Mutations in a nanobody designed against a bacterial methylated-DNA–protein-cysteine methyltransferase

Target sequence: MIRYKTFTSPLGTMLAAANEHGLTRVDFIDSKYMRPVDPDWQEDTKHPSLVACEKQLAEYFEGERAVFDLPLNPRGTPFQKRIWEEISGVAYGETIIYSELARRAGSPGSSRAAGAATGRNPIAIIVPCHRIVGADGSLTGYAGGLPRKTRLLELEGVLQGSLV

Starting nanobody sequence: QVQLVESGGGLVQAGGSLRLSCAASGYTSGIYRMGWFRQAPGKEREGVAAMYKAGDRALYADSVKGRFTISRDKGKNTVYLQMDSLKPEDTATYYCAANSLGESLGLSYHWGQGTQVTVSS

Computed backbone of the complex, before any changes:
């Protein structure tokens, strides 16, 4: 049984979903790969993992949390899961490029496939795919949109404006 | 929606110190950076110092490095600017500024009303 809730954030309305083993989806409701809520899912605004997710994301947006403590159970291929695990290892305020992500996941030379898996990340922010960037410093893409990726990197201090 | 209230400005002799504070209230969700700008008569507004909430990282203008220190209260949307070794050229209206995430493009600044700092020789 999948339980879900929606909640507001400074970057737009989000949805979180969980099963008995952990979070299966966290994303913006208008994200590229977001599908309509499955009729078999049950809204549960008091589910412990969903409440904790909302609370920890609120702390993150306030700049008070750099590390999440939430149970995750994303579905995906073995390759996708390896990529998402390596993404989870990229620390707050740091970035790596797609070719390095592919190398860490045991698939050097597969940066295009690593990018595709990165875009399919079902657990936005908590699995920090916004920290994966192009070799030329370009942001390249983000399922939630480049404006959101820019703001997440600014929040984390990766992108710094001038004093002006 | 967001309101910034500065305090701590005043008149001080050269070599003296002042401490400015700025509190954000209202809709403060998503504020990730707060800082200070200043504007002297006949000059353009310039950045002085900024602080990111995450990691307490600070940026300073070259003209104030080593003399000014920006800090914040953890868990609050309040920043301080400790200004030491003040010079007459530091005389200006000092404005608190805050940046919020929001879905709008580009950096958006929320501005306070300003507080006057006058440094006499």
């Amino acid at each position: 049984m999948i339980r879900y809730k929606t909640f507001t954030s400074p970057l737009g309305t989000m949805l979180a979903a969980a099963n008995e083993h952990g979070l299966t989806r966290v994303d913006f409701i208008d994200s590229k790969y977001m599908r309509p809520v499955d009729p078999d899912w049950q809204e549960d605004t008091k589910h412990p993992s969903l409440v904790a997710c909302e609370k920890q994301l609120a702390e993150y947006f306030e700049g008070e949390r750099a590390v999440f403590d939430l149970p995750l159970n994303p579905r995906g291929t073995p390759f996708q899961k390896r990529i998402w695990e390596e993404i989870s290892g990229v620390a707050y305020g740091e970035t790596i490029i797609y070719s390095e992500l592919a190398r860490r996941a045991g698939s050097p030379g597969s940066s295009r496939a690593a990018g595709a898996a990165t875009g399919r990340n079902p657990i936005a922010i908590i699995v920090p795919c916004h920290r994966i960037v192009g070799a030329d410093g370009s942001l390249t893409g983000y399922a939630g949109g480049l404006p959101r990726k820019t703001r997440l990197l600014e929040l984390e201090g990766v992108l710094q404006g001038s004093l002006v | 929606q967001v309101q910034l209230v500065e305090s701590g400005g005043g008149l001080v002799q050269a070599g003296g110190s002042l401490r400015l504070s700025c509190a954000a209230s209202g809709y403060t969700s998503g504020i990730y950076r707060m800082g200070w700008f200043r504007q002297a008569p006949g000059k353009e507004r310039e950045g002085v110092a900024a602080m990111y909430k995450a990691g307490d990282r600070a940026l300073y203008a070259d003209s104030v490095k080593g003399r000014f220190t920006i800090s914040r209260d953890k868990g609050k949307n309040t920043v301080y600017l400790q200004m030491d070794s003040l010079k007459p050229e530091d005389t200006a209206t000092y404005y608190c500024a805050a940046n919020s995430l929001g879905e709008s493009l580009g950096l958006s600044y929320h501005w306070g009303q300003g507080t006057q700092v006058t440094v006499s020789s």

The site on the target comprised helical residues (Phe61, Glu62, Pro147, Arg148, Arg151 and Glu154 to Glu156) and loop residues around Pro10, Glu64 and Tyr92 and along the C-terminal tail. Nanobody residues are numbered sequentially along the chain, without an antibody numbering scheme. All structures and effects on binding were predicted by computer, and none was measured. Each step was compared with the parent sequence, the best design up to that point. The first parent was the starting nanobody, which could not be placed reliably on the target.

Step 1. With G30S in CDR1 and R57H in CDR2, computed binding went down. The mutations added a small hydroxyl side chain and exchanged a long, positive side chain for a shorter, mostly neutral ring. Neither parent nor variant had a dependable pose, so contacts could not explain the difference. The parent was kept.

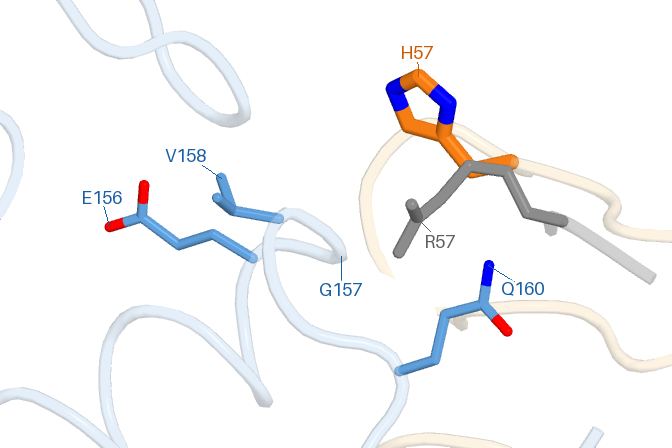
Close-up of R57H with target Glu156, Gly157, Val158 and Gln160, showing the old side chain in gray, the new one in orange and target residues in blue. In every panel, a dashed line is a polar contact in that particular model; a bond that most other predictions lack is treated as absent in the text.

Step 2. The CDR1 pair I31P and Y32R lowered computed binding. Proline restricts the backbone, and arginine put a flexible charge in place of an aromatic ring, but the placement remained too uncertain to blame either. Both were discarded.

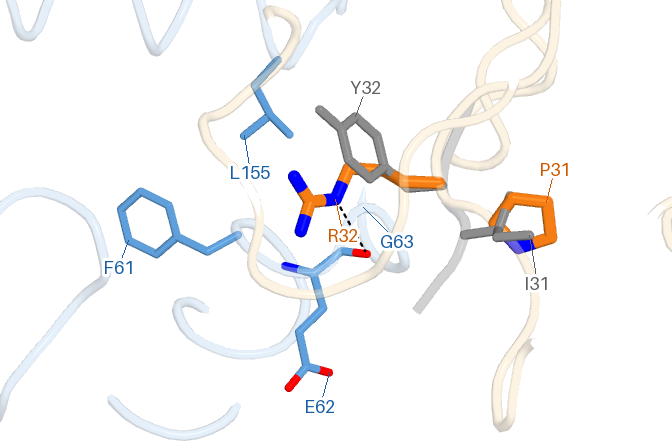
I31P and Y32R with target Phe61, Glu62, Gly63 and Leu155, the old binder laid onto the new pose.

Step 3. Computed binding fell with R33P in CDR1 and Y52W in CDR2. One mutation removed a positive charge and the other enlarged an aromatic side chain. Again there was no trustworthy pose to interpret, and the starting sequence remained the parent.

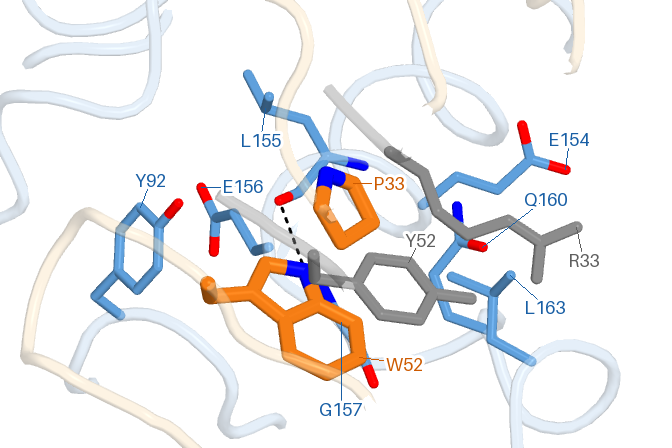
R33P and Y52W with target residues including Tyr92, Glu154, Glu156 and Gln160.

Step 4. G30Y in CDR1 and L107T in CDR3 raised computed binding, and a defined pose emerged. The nanobody's Tyr30 lay against target Pro10, Phe61 and Glu62, and its backbone formed a hydrogen bond to Glu62. Thr107 only grazed target Arg151. An aromatic ring plausibly suited the nonpolar surface of proline and phenylalanine, although the two mutations were not tested separately. Both were carried forward.

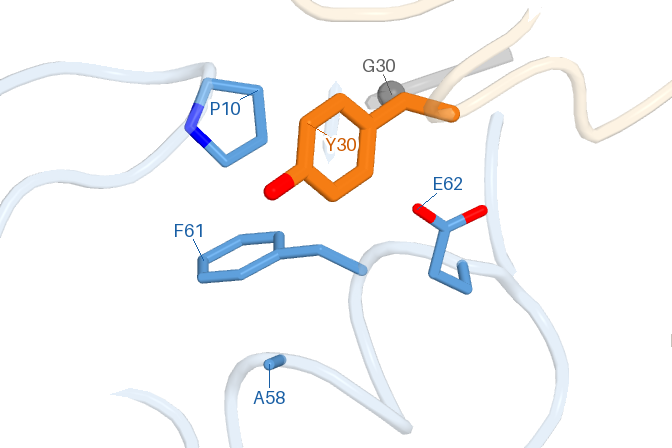
G30Y with target Pro10, Ala58, Phe61 and Glu62.

Step 5. Y52D in CDR2 sent computed binding sharply down. The parent's Tyr52 had rested against target Gly157 and hydrogen-bonded to the backbone of Gln160, whereas the variant could no longer be placed with confidence. Aspartate probably lacked the ring's surface and reach, and its charge may have been unwelcome near target Glu154 and Glu156. Tyr52 was retained.

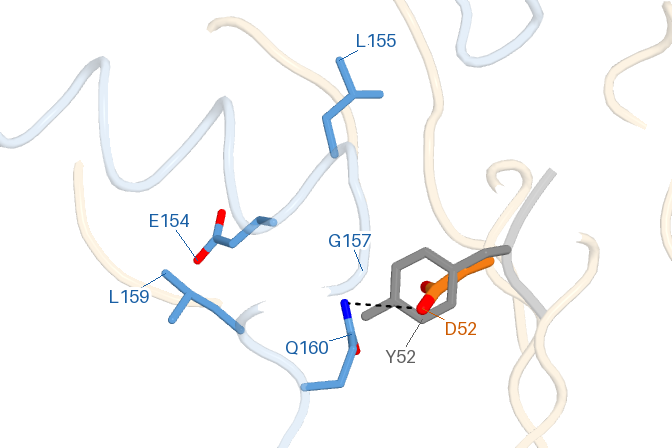
Y52D with target Glu154, Leu155, Gly157, Leu159 and Gln160.

Step 6. Under L101S and L105F, both in CDR3, computed binding dropped steeply. Leu101 had contacted target Pro10, Phe61 and Arg151. Leu105 had covered target Leu11, Pro147 and Arg148, with a backbone hydrogen bond to Arg151. The variant had no reliable pose. Serine may have offered too little nonpolar surface, or the rigid phenyl ring may have fitted poorly, or both. The leucines were kept.

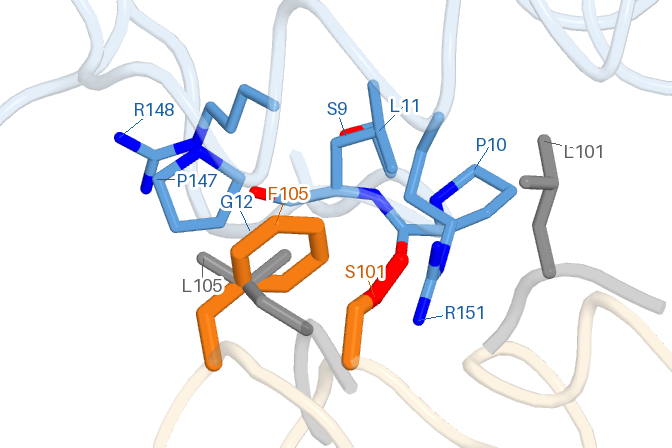
L101S and L105F with target residues including Pro10, Leu11, Pro147, Arg148 and Arg151.

Step 7. The reversion Y30G, together with S104T in CDR3, reduced computed binding. Gly30 kept the backbone hydrogen bond to target Glu62 but lost the ring's packing, while position 104 made no consistent contact as either residue. The salt bridge from nanobody Lys53 to target Glu64 also disappeared, as did the contacts of Leu105 with target Arg148 and Arg151. This was consistent with a useful Tyr30 side chain, though S104T may have contributed. The parent was unchanged.

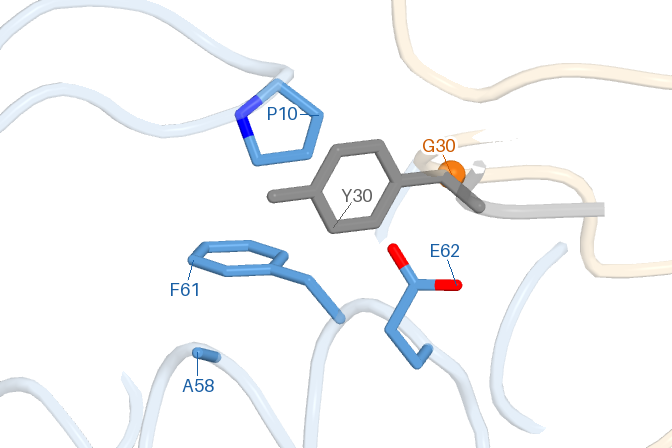
Y30G with target Pro10, Ala58, Phe61 and Glu62.

Step 8. A large fall in computed binding followed R33D in CDR1. Arg33 had donated a hydrogen bond to the backbone of target Gln160, and with Asp33 the pose became uncertain. A short carboxylate could not serve as that donor and may have been repelled by target Glu154. Arg33 stayed.

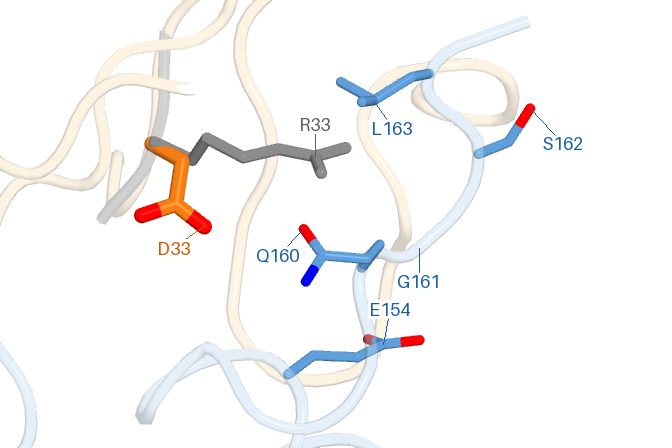
R33D with target Glu154 and Gln160 to Leu163, the variant laid onto the earlier design's pose.

Step 9. Computed binding went up with G102R in CDR3. Gly102 had brushed target Pro10, yet Arg102 made no persistent target contact. Instead, the backbones of nanobody Ser100 and Glu103 gained hydrogen bonds to target Arg151, and Arg57 gained one to the backbone of target Glu156. Leu105 lost its contacts with Arg148 and Arg151. The benefit therefore seemed indirect, perhaps because replacing a flexible glycine reshaped the loop. This variant became the parent.

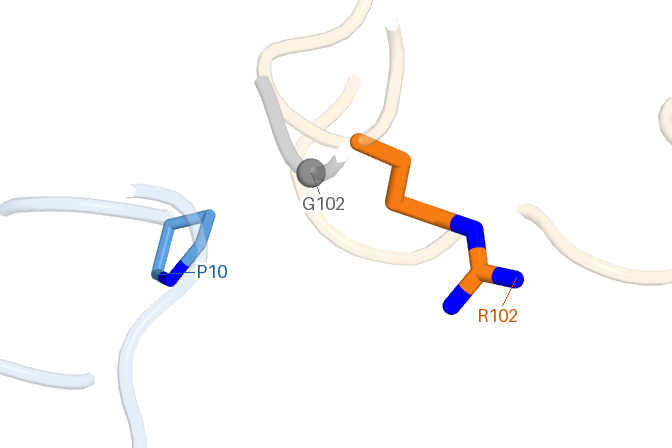
G102R with target Pro10.

Step 10. S104P in CDR3 left computed binding essentially level. Serine and proline each made only marginal contact with target Arg151, and the hydrogen bond from nanobody Arg57 to target Glu156 was lost without evident cost. The loop apparently tolerated proline here, but the mutation was not adopted.

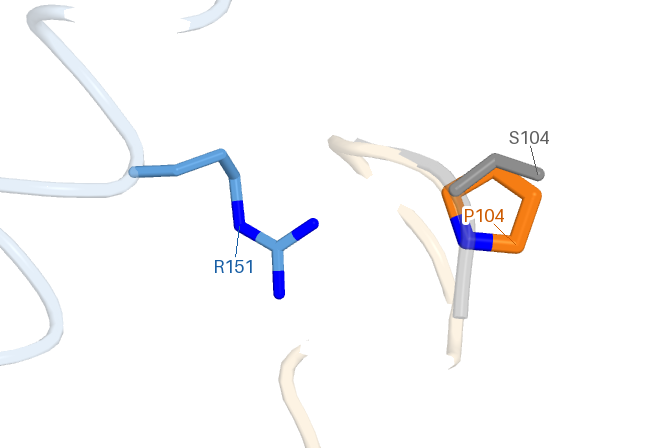
S104P with target Arg151.

Step 11. S29K in CDR1 and G106E in CDR3 together increased computed binding. Ser29 had only skimmed target Glu62, whereas the longer, positive Lys29 lay along it and formed a salt bridge. Glu106 made slight contact with target Arg151, where Gly106 had made no stable contact. Elsewhere, nanobody Tyr32 gained a hydrogen bond to target Glu154, Tyr52 settled against that glutamate, and Leu101 reached target Leu11. Hydrogen bonds involving nanobody Tyr30, Arg57 and Ser100 were lost. The salt bridge offered the simplest explanation, but its share was not isolated. Both mutations entered the parent sequence.

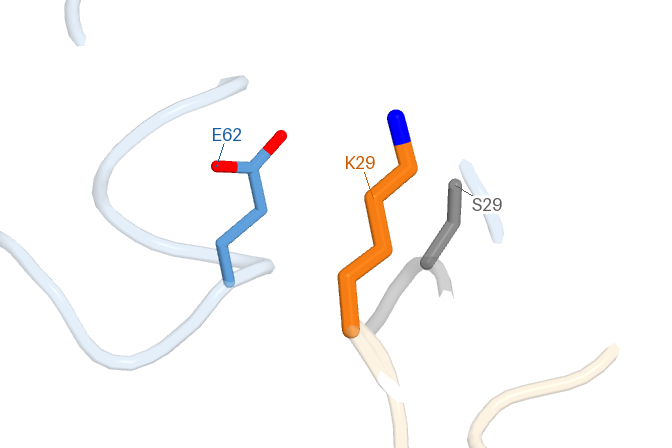
S29K with target Glu62.

Step 12. Combining G55S in CDR2 with S104P brought computed binding down. Ser55 added a glancing contact with target Tyr92, and position 104 had no regular target contact before or after. Nanobody Arg33, Lys53 and Ala54 gained contacts with target Gln160, Glu64 and Gly63, respectively. However, Tyr32 and Tyr52 lost their hydrogen bond and packing with target Glu154, and Ala54 left target Glu156. Since S104P alone had been neutral in an earlier parent, G55S was the likelier cause, possibly through an altered CDR2 turn. Neither was kept.

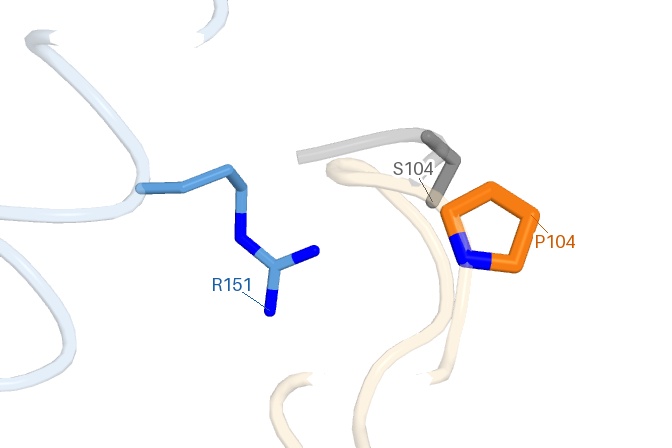
S104P with target Arg151, the old binder laid onto the new pose.

Step 13. Computed binding hardly moved with Y109F in CDR3. Phe109 preserved the packing against target Val164 but lacked the hydrogen bond that Tyr109 had made to its backbone. The hydroxyl thus appeared dispensable. The parent kept its tyrosine.

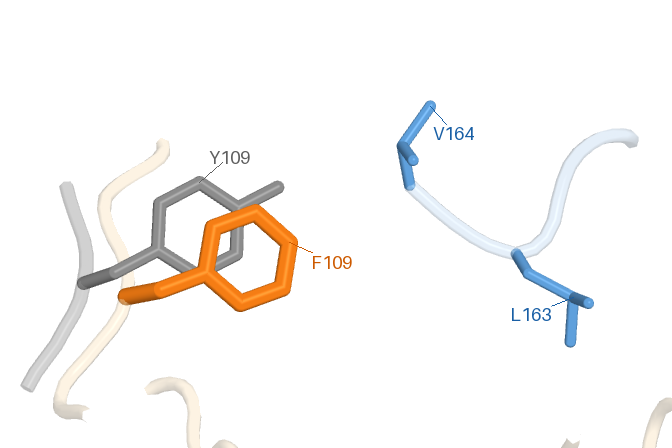
Y109F with target Leu163 and Val164.

Step 14. E103S and S104P, adjacent in CDR3, decreased computed binding. Glu103 had formed a backbone-to-backbone hydrogen bond with target Pro10 and lain against Gly12, whereas Ser103 merely grazed target Arg151. Pro104 gained a backbone hydrogen bond to Arg151, but nanobody Leu105 lost its packing with target Leu11 and Arg148, and framework Leu59 lost target Leu163. These losses probably outweighed the new bond, and the variant was set aside.

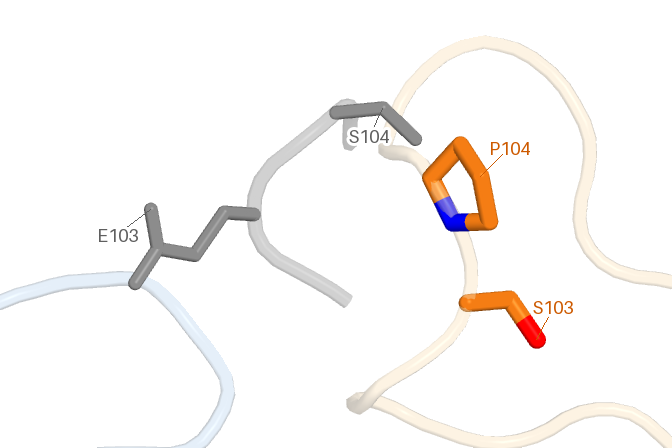
E103S and S104P, the old binder laid onto the new pose, with no target residue close enough to be drawn.

Step 15. When E103S was paired with L105Y, computed binding declined. The pose shifted, and Ser103 made only light contact with target Pro10, Leu11 and Arg151. Tyr105 kept the packing with target Pro147 and the backbone bond to Arg151, but lost Leu11 and Arg148. CDR2 gained contacts with target Gly63 and Gln160, while the Lys29 salt bridge and the contacts of Tyr32 and Tyr52 with target Glu154 were broken. As in step 6, a ring may have fitted position 105 less well than leucine, although neither ring was tested alone. The parent was retained.

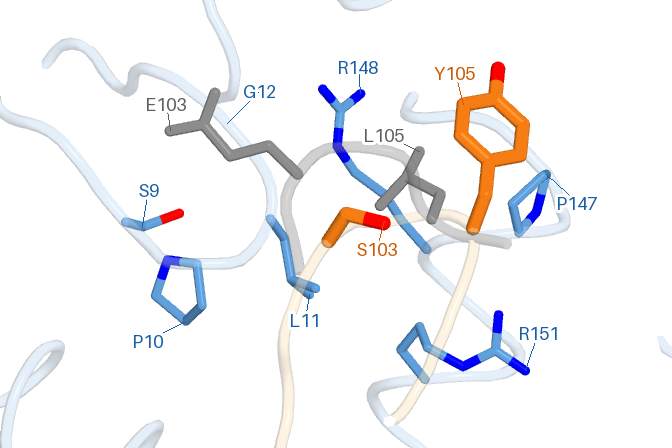
E103S and L105Y with target residues including Pro10, Leu11, Gly12, Pro147, Arg148 and Arg151.

Step 16. Y32F in CDR1 with E103S also took computed binding down. Phe32 still lay against target Glu154 and Leu155, but lost the contact with Arg151 and, having no hydroxyl, the hydrogen bond to Glu154. Ser103 kept the backbone bond to target Pro10 without the packing against Gly12. Nanobody Leu59 and Tyr109 lost their hold on target Leu163 and Val164. Every variant containing E103S had fared worse, which suggested a preference for glutamate, but each had carried a second mutation. Neither change was adopted.

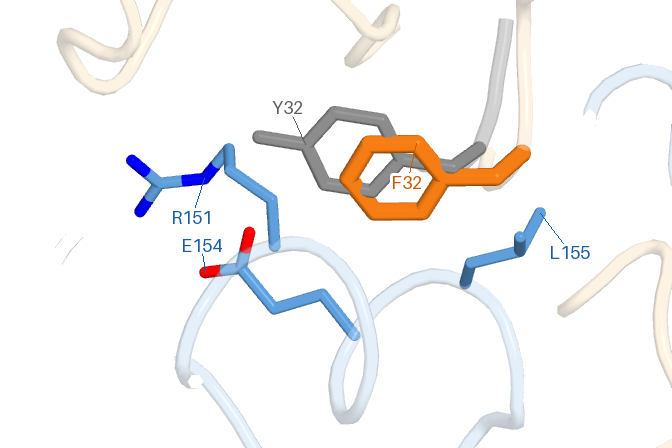
Y32F with target Arg151, Glu154 and Leu155.

The best design overall was that of step 11, carrying S29K, G30Y, G102R, G106E and L107T. Its computed binding was far above that of the starting nanobody, and its interface was predicted with moderate confidence.

Final nanobody sequence: QVQLVESGGGLVQAGGSLRLSCAASGYTKYIYRMGWFRQAPGKEREGVAAMYKAGDRALYADSVKGRFTISRDKGKNTVYLQMDSLKPEDTATYYCAANSLRESLETSYHWGQGTQVTVSS

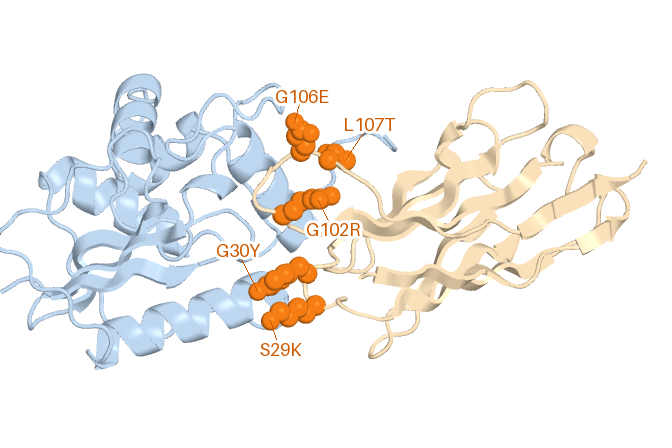
The whole final complex, with the target in pale blue, the binder in pale orange and side chains that differ from the start as orange spheres.

The predictions favored nonpolar cover over target Pro10, Leu11, Phe61 and Pro147, shared among nanobody Tyr30, Leu101 and Leu105. They also favored partners for the target's glutamates: a positive residue at position 29 for Glu62, and a hydroxyl-bearing ring at 32 for Glu154. Nanobody Tyr52, Arg57 and Leu59 gathered around target Leu159, and either tyrosine or phenylalanine at 109 served for target Val164. In CDR3, Glu103 hydrogen-bonded to target Pro10, Thr107 and the Leu105 backbone bonded to target Arg151, and arginine was preferred to glycine at 102 despite making no lasting contact.

The clearest thing to avoid was aspartate at nanobody position 33 or 52, each of which alone caused a large predicted loss. With less certainty, because the mutations came in pairs, the predictions also disfavored glycine at 30, phenylalanine at 32, serine at 55, 101 or 103, and aromatic rings at 105.